# Side-chain replacements in a minibinder against a WYL domain protein

The target was a WYL domain-containing protein from Kiritimatiellota.

Target sequence: MIEQMLRQAVLGKNLIEFDYQGGTKVVEPHMVAHNMQGHILLSAWFVRGDRKFNEEGWQEYMLAGISKLKILPETFPKARFGYNPMDDRKYANIQFCL

Starting minibinder: GKERMKELLAKLSKNQLYEVFYKAFDRLEEEGLNFISFEKANILAIIVVKNRKTLDYESVKKIIKEKGLIEDEEDIEIFLKILYEEMVKEAQ

This is the structural model for those sequences.
């Protein structure tokens, strides 16, 4: 369910809203992939919401910590600079990406 | 080039620098300047962010030339000027 929604948002370039660690986040979802520890991560650009300190730009969110996911009608036109899905040091397996 | 670029590269965070590249590229598109593709600008951004503590104006210019990211010297200077201006704004 959540993975299907994330796939839709990534391929559609839609912003998403979700709760994470007690705060609401609005982000530009770029990729869902496994890290080297086997956790499934959403790689996304933070746009607005309940900001933790230094929560600007690129963020990685564990899928297991995401709740109340909504796909927003707002879209983004292209990947943010720094988008590097081929970084073998960070990602073991890409499930889907831009 | 710009006397503060080394300082700004070391001072700004990685994500602030990605934002600088985003704004700089956006200005190129708004002005109809197409001397660097999005893909090539992203390559440069990744290299610059990774090495930001050791780079300055001349070393960034050298990277652009060596990797063939922008062909014309005048266009390299235009891009670097725009980057510098956006770095100054981001640091304020």
């Amino acid at each position: 369910m959540i993975e299907q929604m994330l796939r839709q948002a990534v391929l559609g370039k839609n912003l998403i809203e979700f709760d994470y660690q007690g705060g609401t986040k609005v982000v530009e979802p770029h990729m869902v992939a496994h890290n080297m520890q086997g956790h499934i991560l959403l790689s996304a650009w933070f746009v607005r919401g309940d900001r933790k300190f230094n929560e600007e730009g690129w963020q990685e969110y564990m899928l297991a910590g995401i709740s109340k996911l909504k796909i927003l009608p707002e879209t983004f036109p292209k990947a943010r600079f720094g988008y590097n899905p081929m970084d073998d040091r960070k990602y073991a397996n890409i499930q889907f990406c831009l | 080039g710009k006397e503060r670029m080394k300082e700004l590269l070391a001072k700004l965070s990685k994500n602030q620098l990605y934002e600088v590249f985003y704004k700089a590229f956006d200005r190129l598109e708004e002005e109809g300047l197409n001397f660097i593709s999005f893909e090539k600008a992203n390559i440069l951004a990744i290299i610059v962010v990774k090495n930001r503590k050791t780079l300055d104006y001349e070393s960034v210019k050298k990277i652009i030339k060596e990797k063939g990211l922008i062909e014309d010297e005048e266009d390299i200077e235009i891009f670097l000027k725009i980057l510098y201006e956006e770095m100054v704004k981001e640091a304020q």

All structures and binding outcomes described here came from computation, and none was measured.

## The target loop from K78 to N84

In round 1, introducing E29->K, F38->Y and N42->L into the starting design, the initial reference, lowered its predicted affinity. On binder helix 2, E29 had formed a salt bridge with target K78. On helix 3, F38 had rested against target K78, A79 and F81, while N42 had touched F81 and hydrogen-bonded to the backbone of G82 and Y83. The variant could not be placed reliably, but lysine would be expected to repel K78, and leucine's side chain cannot form hydrogen bonds.

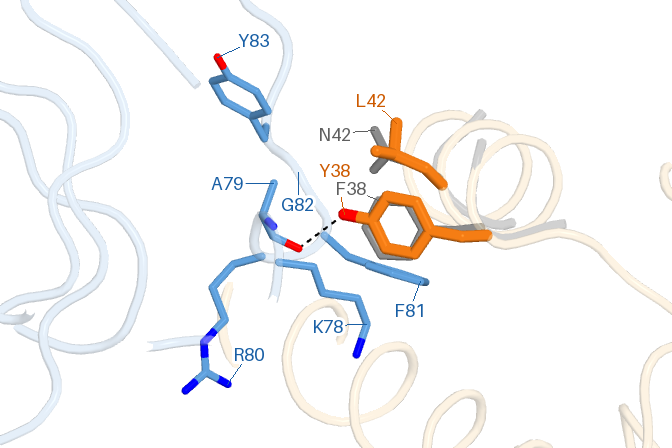
F38->Y and N42->L beside target K78 to Y83, with old side chains gray, new ones orange and target residues blue. Only one of the repeated predictions is pictured each time, with dashes for its possible hydrogen bonds; only those that persist from model to model count as bonds in the text.

In round 2 simulations, the F25->L and I46->M variant was predicted to bind far less favorably than the reference. Binder F25, on helix 2, had leaned on target F81, and I46, on helix 3, on target N84. No trustworthy pose emerged. Both replacements remained hydrophobic, so shape may have mattered more than oiliness.

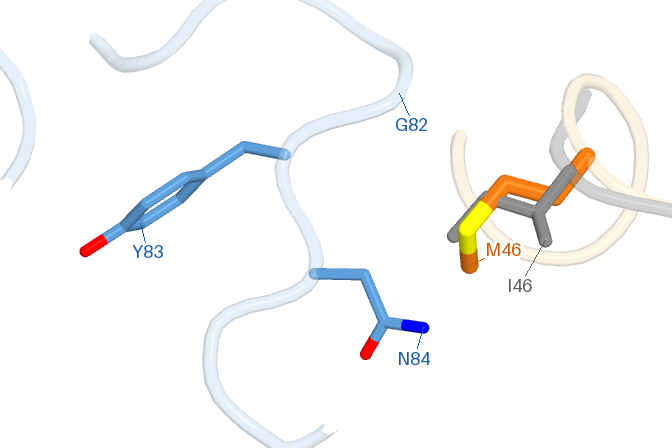
I46->M beside target G82, Y83 and N84.

In round 3, Y22->D with E90->K was predicted to improve binding, and the variant became the reference. On binder helix 2, Y22 had lain against target R80 and F81, whereas D22 formed a salt bridge with R80. Binder E19 gave up its own bridge to R80 and sat near the like-charged target E56, and binder A45 loosened from F81. Position 90, on helix 5, had no stable contact either way, making the new charge pair the likelier, though unproven, cause.

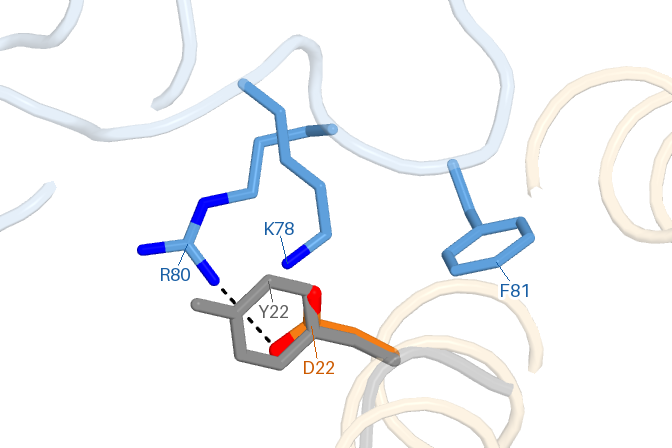
Y22->D with target K78, R80 and F81.

## The target's tryptophans and the face of F81

In round 4, introducing Y18->N and N42->Y sharply lowered predicted affinity. Binder Y18, on helix 2, had spanned target W45 and W58, both on strands, and F81 and G82 in the loop. No dependable pose was found. Asparagine offers little of that ring's surface, and tyrosine at 42 could hardly copy the compact amide's backbone bonds.

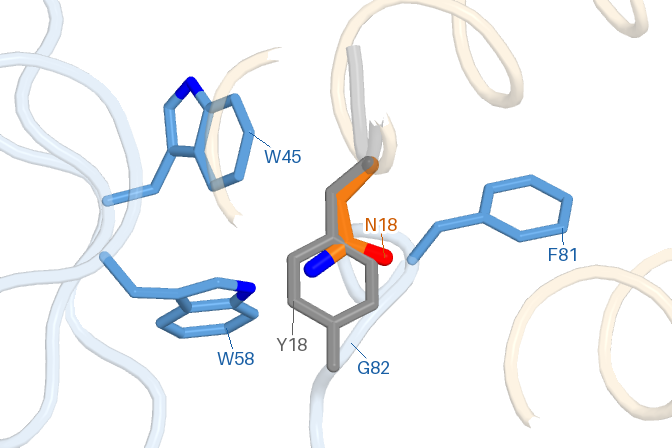
Y18->N among target W45, W58, F81 and G82.

In round 5 simulations, the Y18->M and E29->D variant was computed to bind much less favorably than the reference, and its placement was uncertain. Binder E29 had only grazed target K78 in the reference, so suspicion fell mainly on position 18. Flexible methionine may be a poor substitute for a flat ring among the target's aromatic residues.

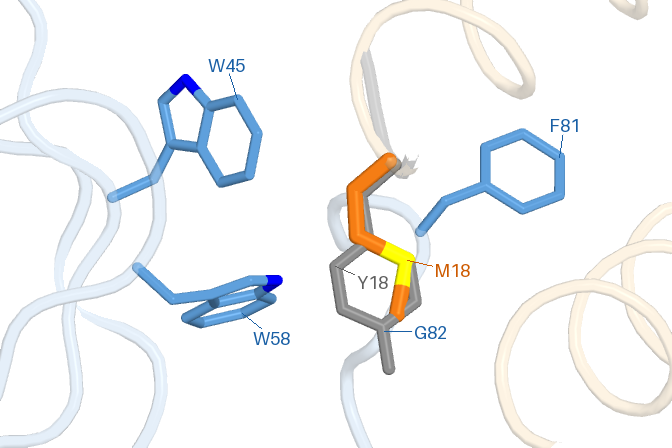
Y18->M among target W45, W58, F81 and G82.

In round 6, Q16->H with A45->R was expected to impair binding severely. Binder Q16, on helix 2, had just brushed target E56, and A45, on helix 3, had been similarly light on F81. The variant had no convincing pose, though a long, charged arginine might well crowd the space beside F81.

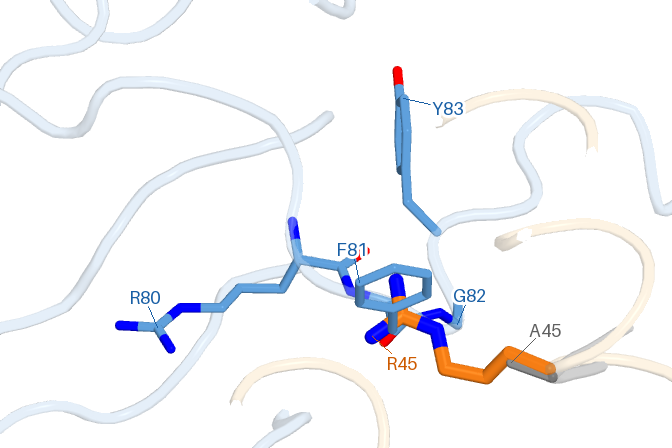
A45->R near target R80 to Y83, with the variant laid onto the earlier design's pose.

In round 7, introducing F25->Y and N42->I lowered predicted affinity. Binder Y25 kept the contact with target F81 and added K78, and A45 settled against F81. I42 also touched F81, but the hydrogen bonds to the target's G82 and Y83 backbone were gone. The added packing apparently did not repay that loss.

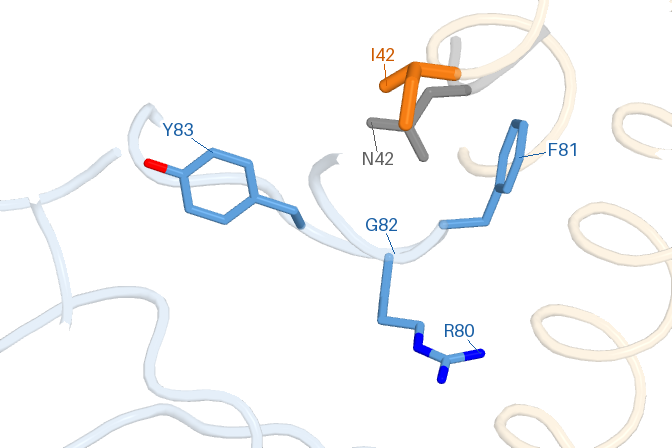
N42->I beside target R80, F81, G82 and Y83.

In round 8 simulations, the E19->M and D22->Y variant was predicted to bind less favorably than the reference. On binder helix 2, M19 kept glutamate's contact with target W45 and removed the charge near E56. The restored Y22 lay against target R80 and F81, and binder A45 met F81, but the salt bridge to R80 disappeared. Together with round 3, this suggested that R80 preferred an acidic partner at 22.

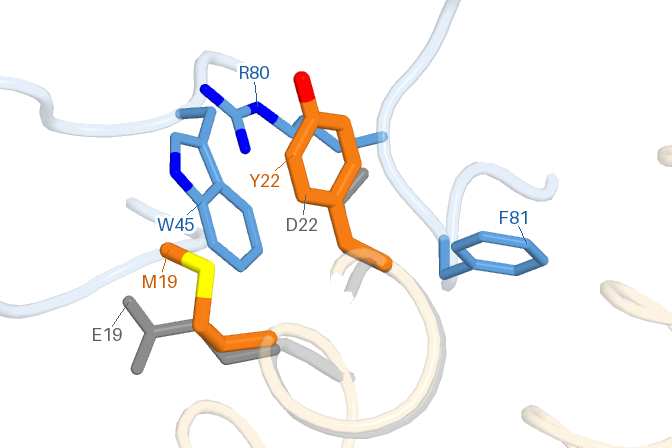
D22->Y and E19->M with target W45, R80 and F81.

In round 9, F21->L with A45->S greatly weakened the modelled binding. Binder F21, on helix 2, had pressed against target F81, which the smaller leucine scarcely reached. S45 made firmer contact with F81 than alanine had, but brought a polar hydroxyl to a nonpolar ring. Either change could have been costly.

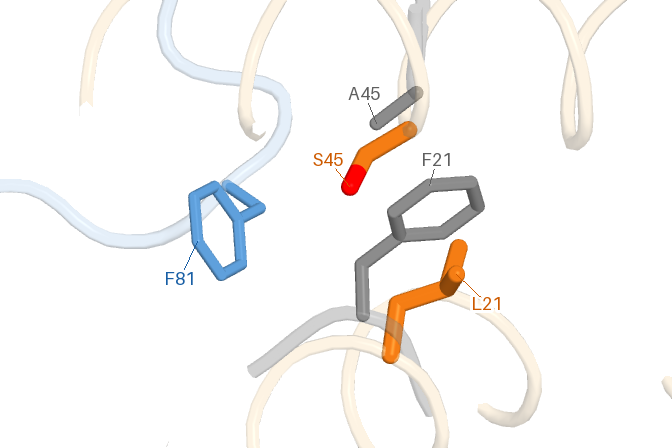
F21->L and A45->S around target F81.

In round 10, introducing Q16->A, Y18->H and K50->I greatly reduced predicted affinity and left no reliable pose. Binder Q16 had hardly touched target E56, and K50, on helix 3, had sat near the like-charged target R89, so neither seemed much to lose. Histidine at 18, although aromatic, is smaller and more polar than tyrosine and may have covered the target's tryptophans poorly.

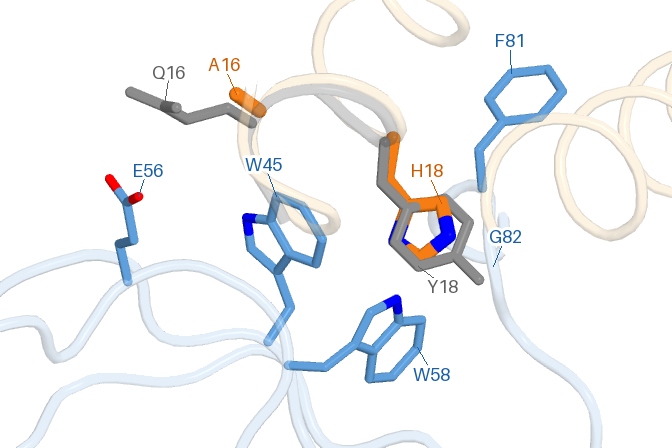
Y18->H and Q16->A with target W45, E56, W58, F81 and G82.

## The binder's periphery and the target's E56 loop

In round 11 simulations, the K2->I, R4->N and V49->A variant was computed to bind more favorably and became the reference. Binder positions 2 and 4, in the N-terminal loop, and 49, on helix 3, made no lasting target contact before or after. Elsewhere, binder A45 closed onto target F81, E19 no longer sat near target E56, and N15 lost its packing against target W58. These indirect shifts did not clearly explain the gain.

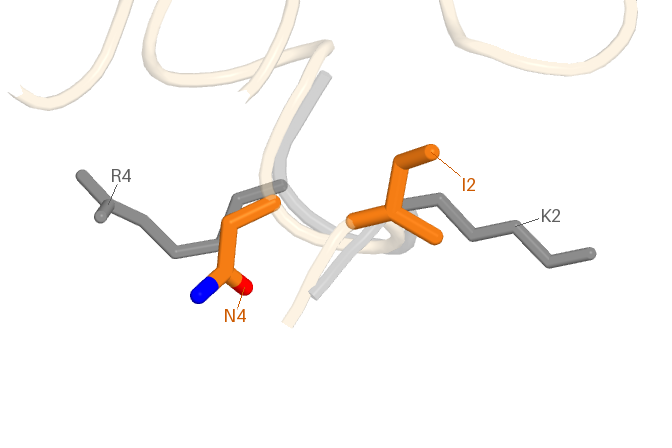
K2->I and R4->N, with no target residue close enough to be drawn.

In round 12, N15->A with E19->Y was predicted to make little difference to binding, and the reference was kept. On binder helix 2, N15 had hydrogen-bonded to the backbone of target E56 and W58 and touched E56 and G57, while alanine merely touched E56. Y19 lost glutamate's contact with target W45. This edge seemed tolerant, perhaps because water can replace exposed hydrogen bonds at little cost.

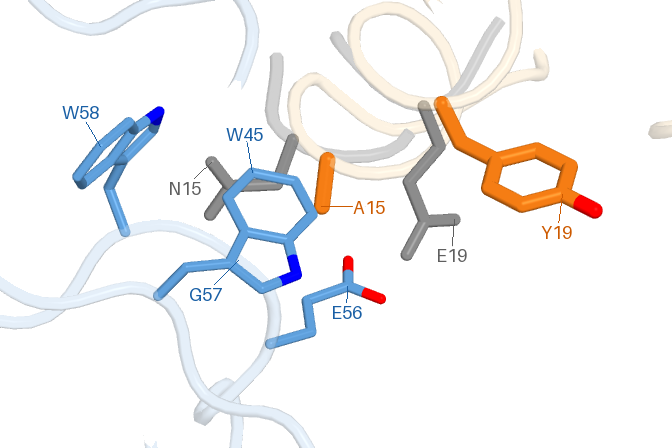
N15->A and E19->Y with target W45, E56, G57 and W58.

## Binder helices 2 and 3 around target F81

In round 13, introducing F21->S, D22->I and N42->I lowered predicted affinity steeply, and the complex could not be modelled with confidence. All three original binder residues had touched target F81. The replacements removed a ring, the acid paired with target R80 and the amide bonded to the loop's backbone, so the loss could not be pinned on any one.

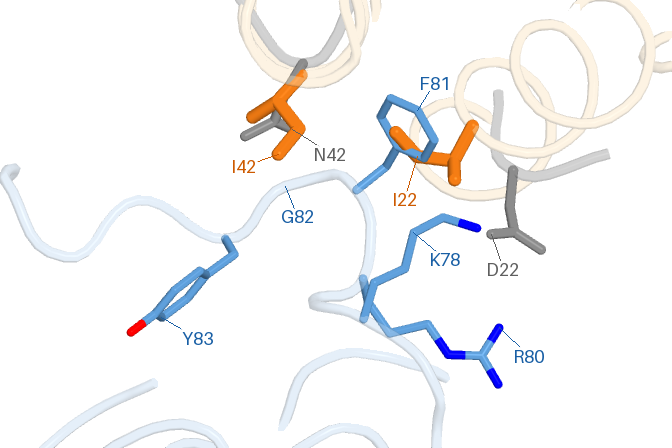
N42->I and D22->I near target K78 and R80 to Y83, with the variant laid onto the earlier design's pose.

In round 14 simulations, the Y18->V and A45->F variant was predicted to bind far less favorably than the reference. Binder V18 still touched target W45 and F81 but no longer reached W58 or G82. F45 added G82 to alanine's F81 contact, while binder D22 lost F81 and I46 lost G82. Bulk at 45 may have displaced other contacts without making up for the missing tyrosine.

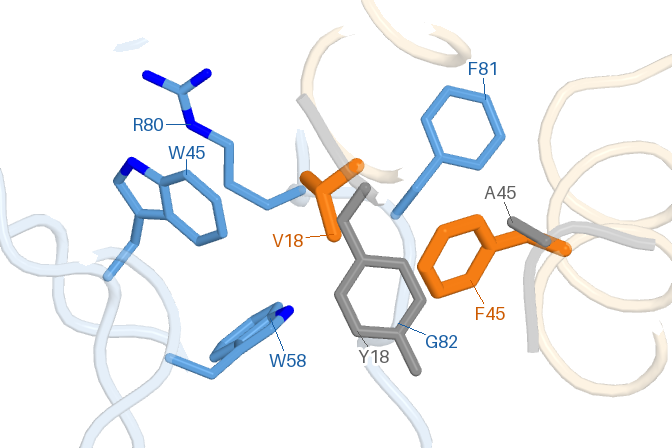
Y18->V and A45->F with target W45, W58, R80, F81 and G82.

In round 15, F38->M with N42->Y was expected to impair binding. Binder M38 retained target K78 but lost A79 and F81. Y42 touched both of those and hydrogen-bonded to the A79 backbone, giving up the bonds to G82 and Y83. The new bond apparently could not offset these losses.

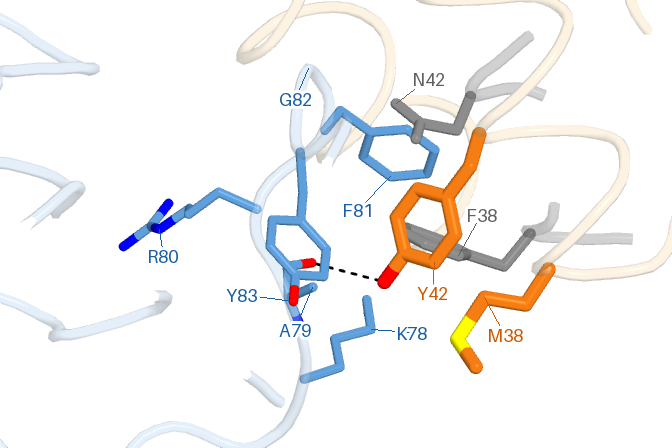
N42->Y and F38->M along target K78 to Y83.

In round 16, introducing F25->E and K50->E raised predicted affinity, and both were carried forward. Binder E25 still touched target F81, as phenylalanine had, and formed a salt bridge with K78, while binder D26 lost its bridge to that lysine. Position 50 had no persistent contact before or after. Glutamate at 25 plausibly served both target residues, offering methylene groups to the ring and a charge that leucine and tyrosine lacked, although it was not tested alone.

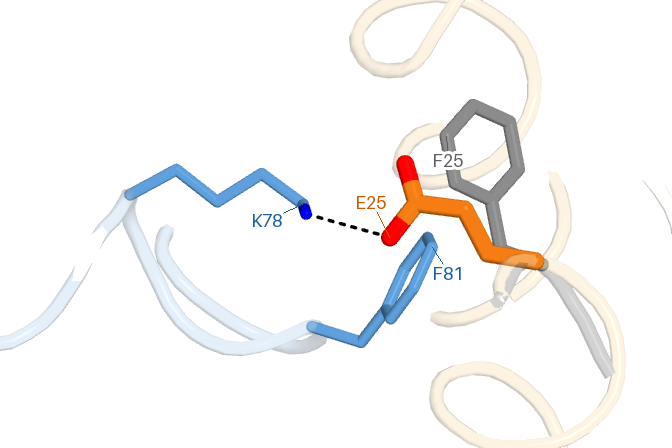
F25->E with target K78 and F81.

## What the target wants from a binder

The best design came from round 16 and carried K2->I, R4->N, Y22->D, F25->E, V49->A, K50->E and E90->K. It was predicted to bind far better than the starting design, with a confidently modelled interface.

Final minibinder: GIENMKELLAKLSKNQLYEVFDKAEDRLEEEGLNFISFEKANILAIIVAENRKTLDYESVKKIIKEKGLIEDEEDIEIFLKILYEEMVKKAQ

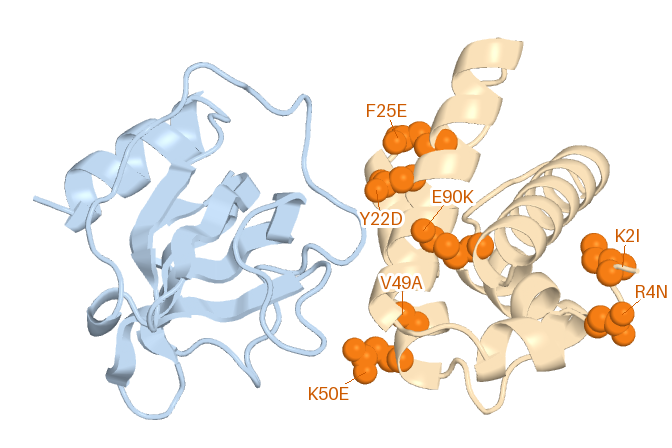
The final complex, with the target pale blue, the binder pale orange and side chains that differ from the start as orange spheres.

The predictions favored enclosing target F81 with aromatic binder residues Y18, F21 and F38 and small alanines at 41 and 45, with Y18 also reaching target W45 and W58. They favored asparagine at binder position 42 for bonding to the target's G82 and Y83 backbone, with I46 alongside against G82 and N84. At the rim, they favored acids at binder positions 22 and 25, facing target R80 and K78, while positions 15 and 19 appeared more forgiving.

Because replacements always came in groups, the lessons for single positions remain inferences. Still, the predictions argued against giving up the binder's rings at 18 and 21, altering F38, placing larger or polar side chains at 45, or trading the amide at 42 for a hydrophobic or aromatic group.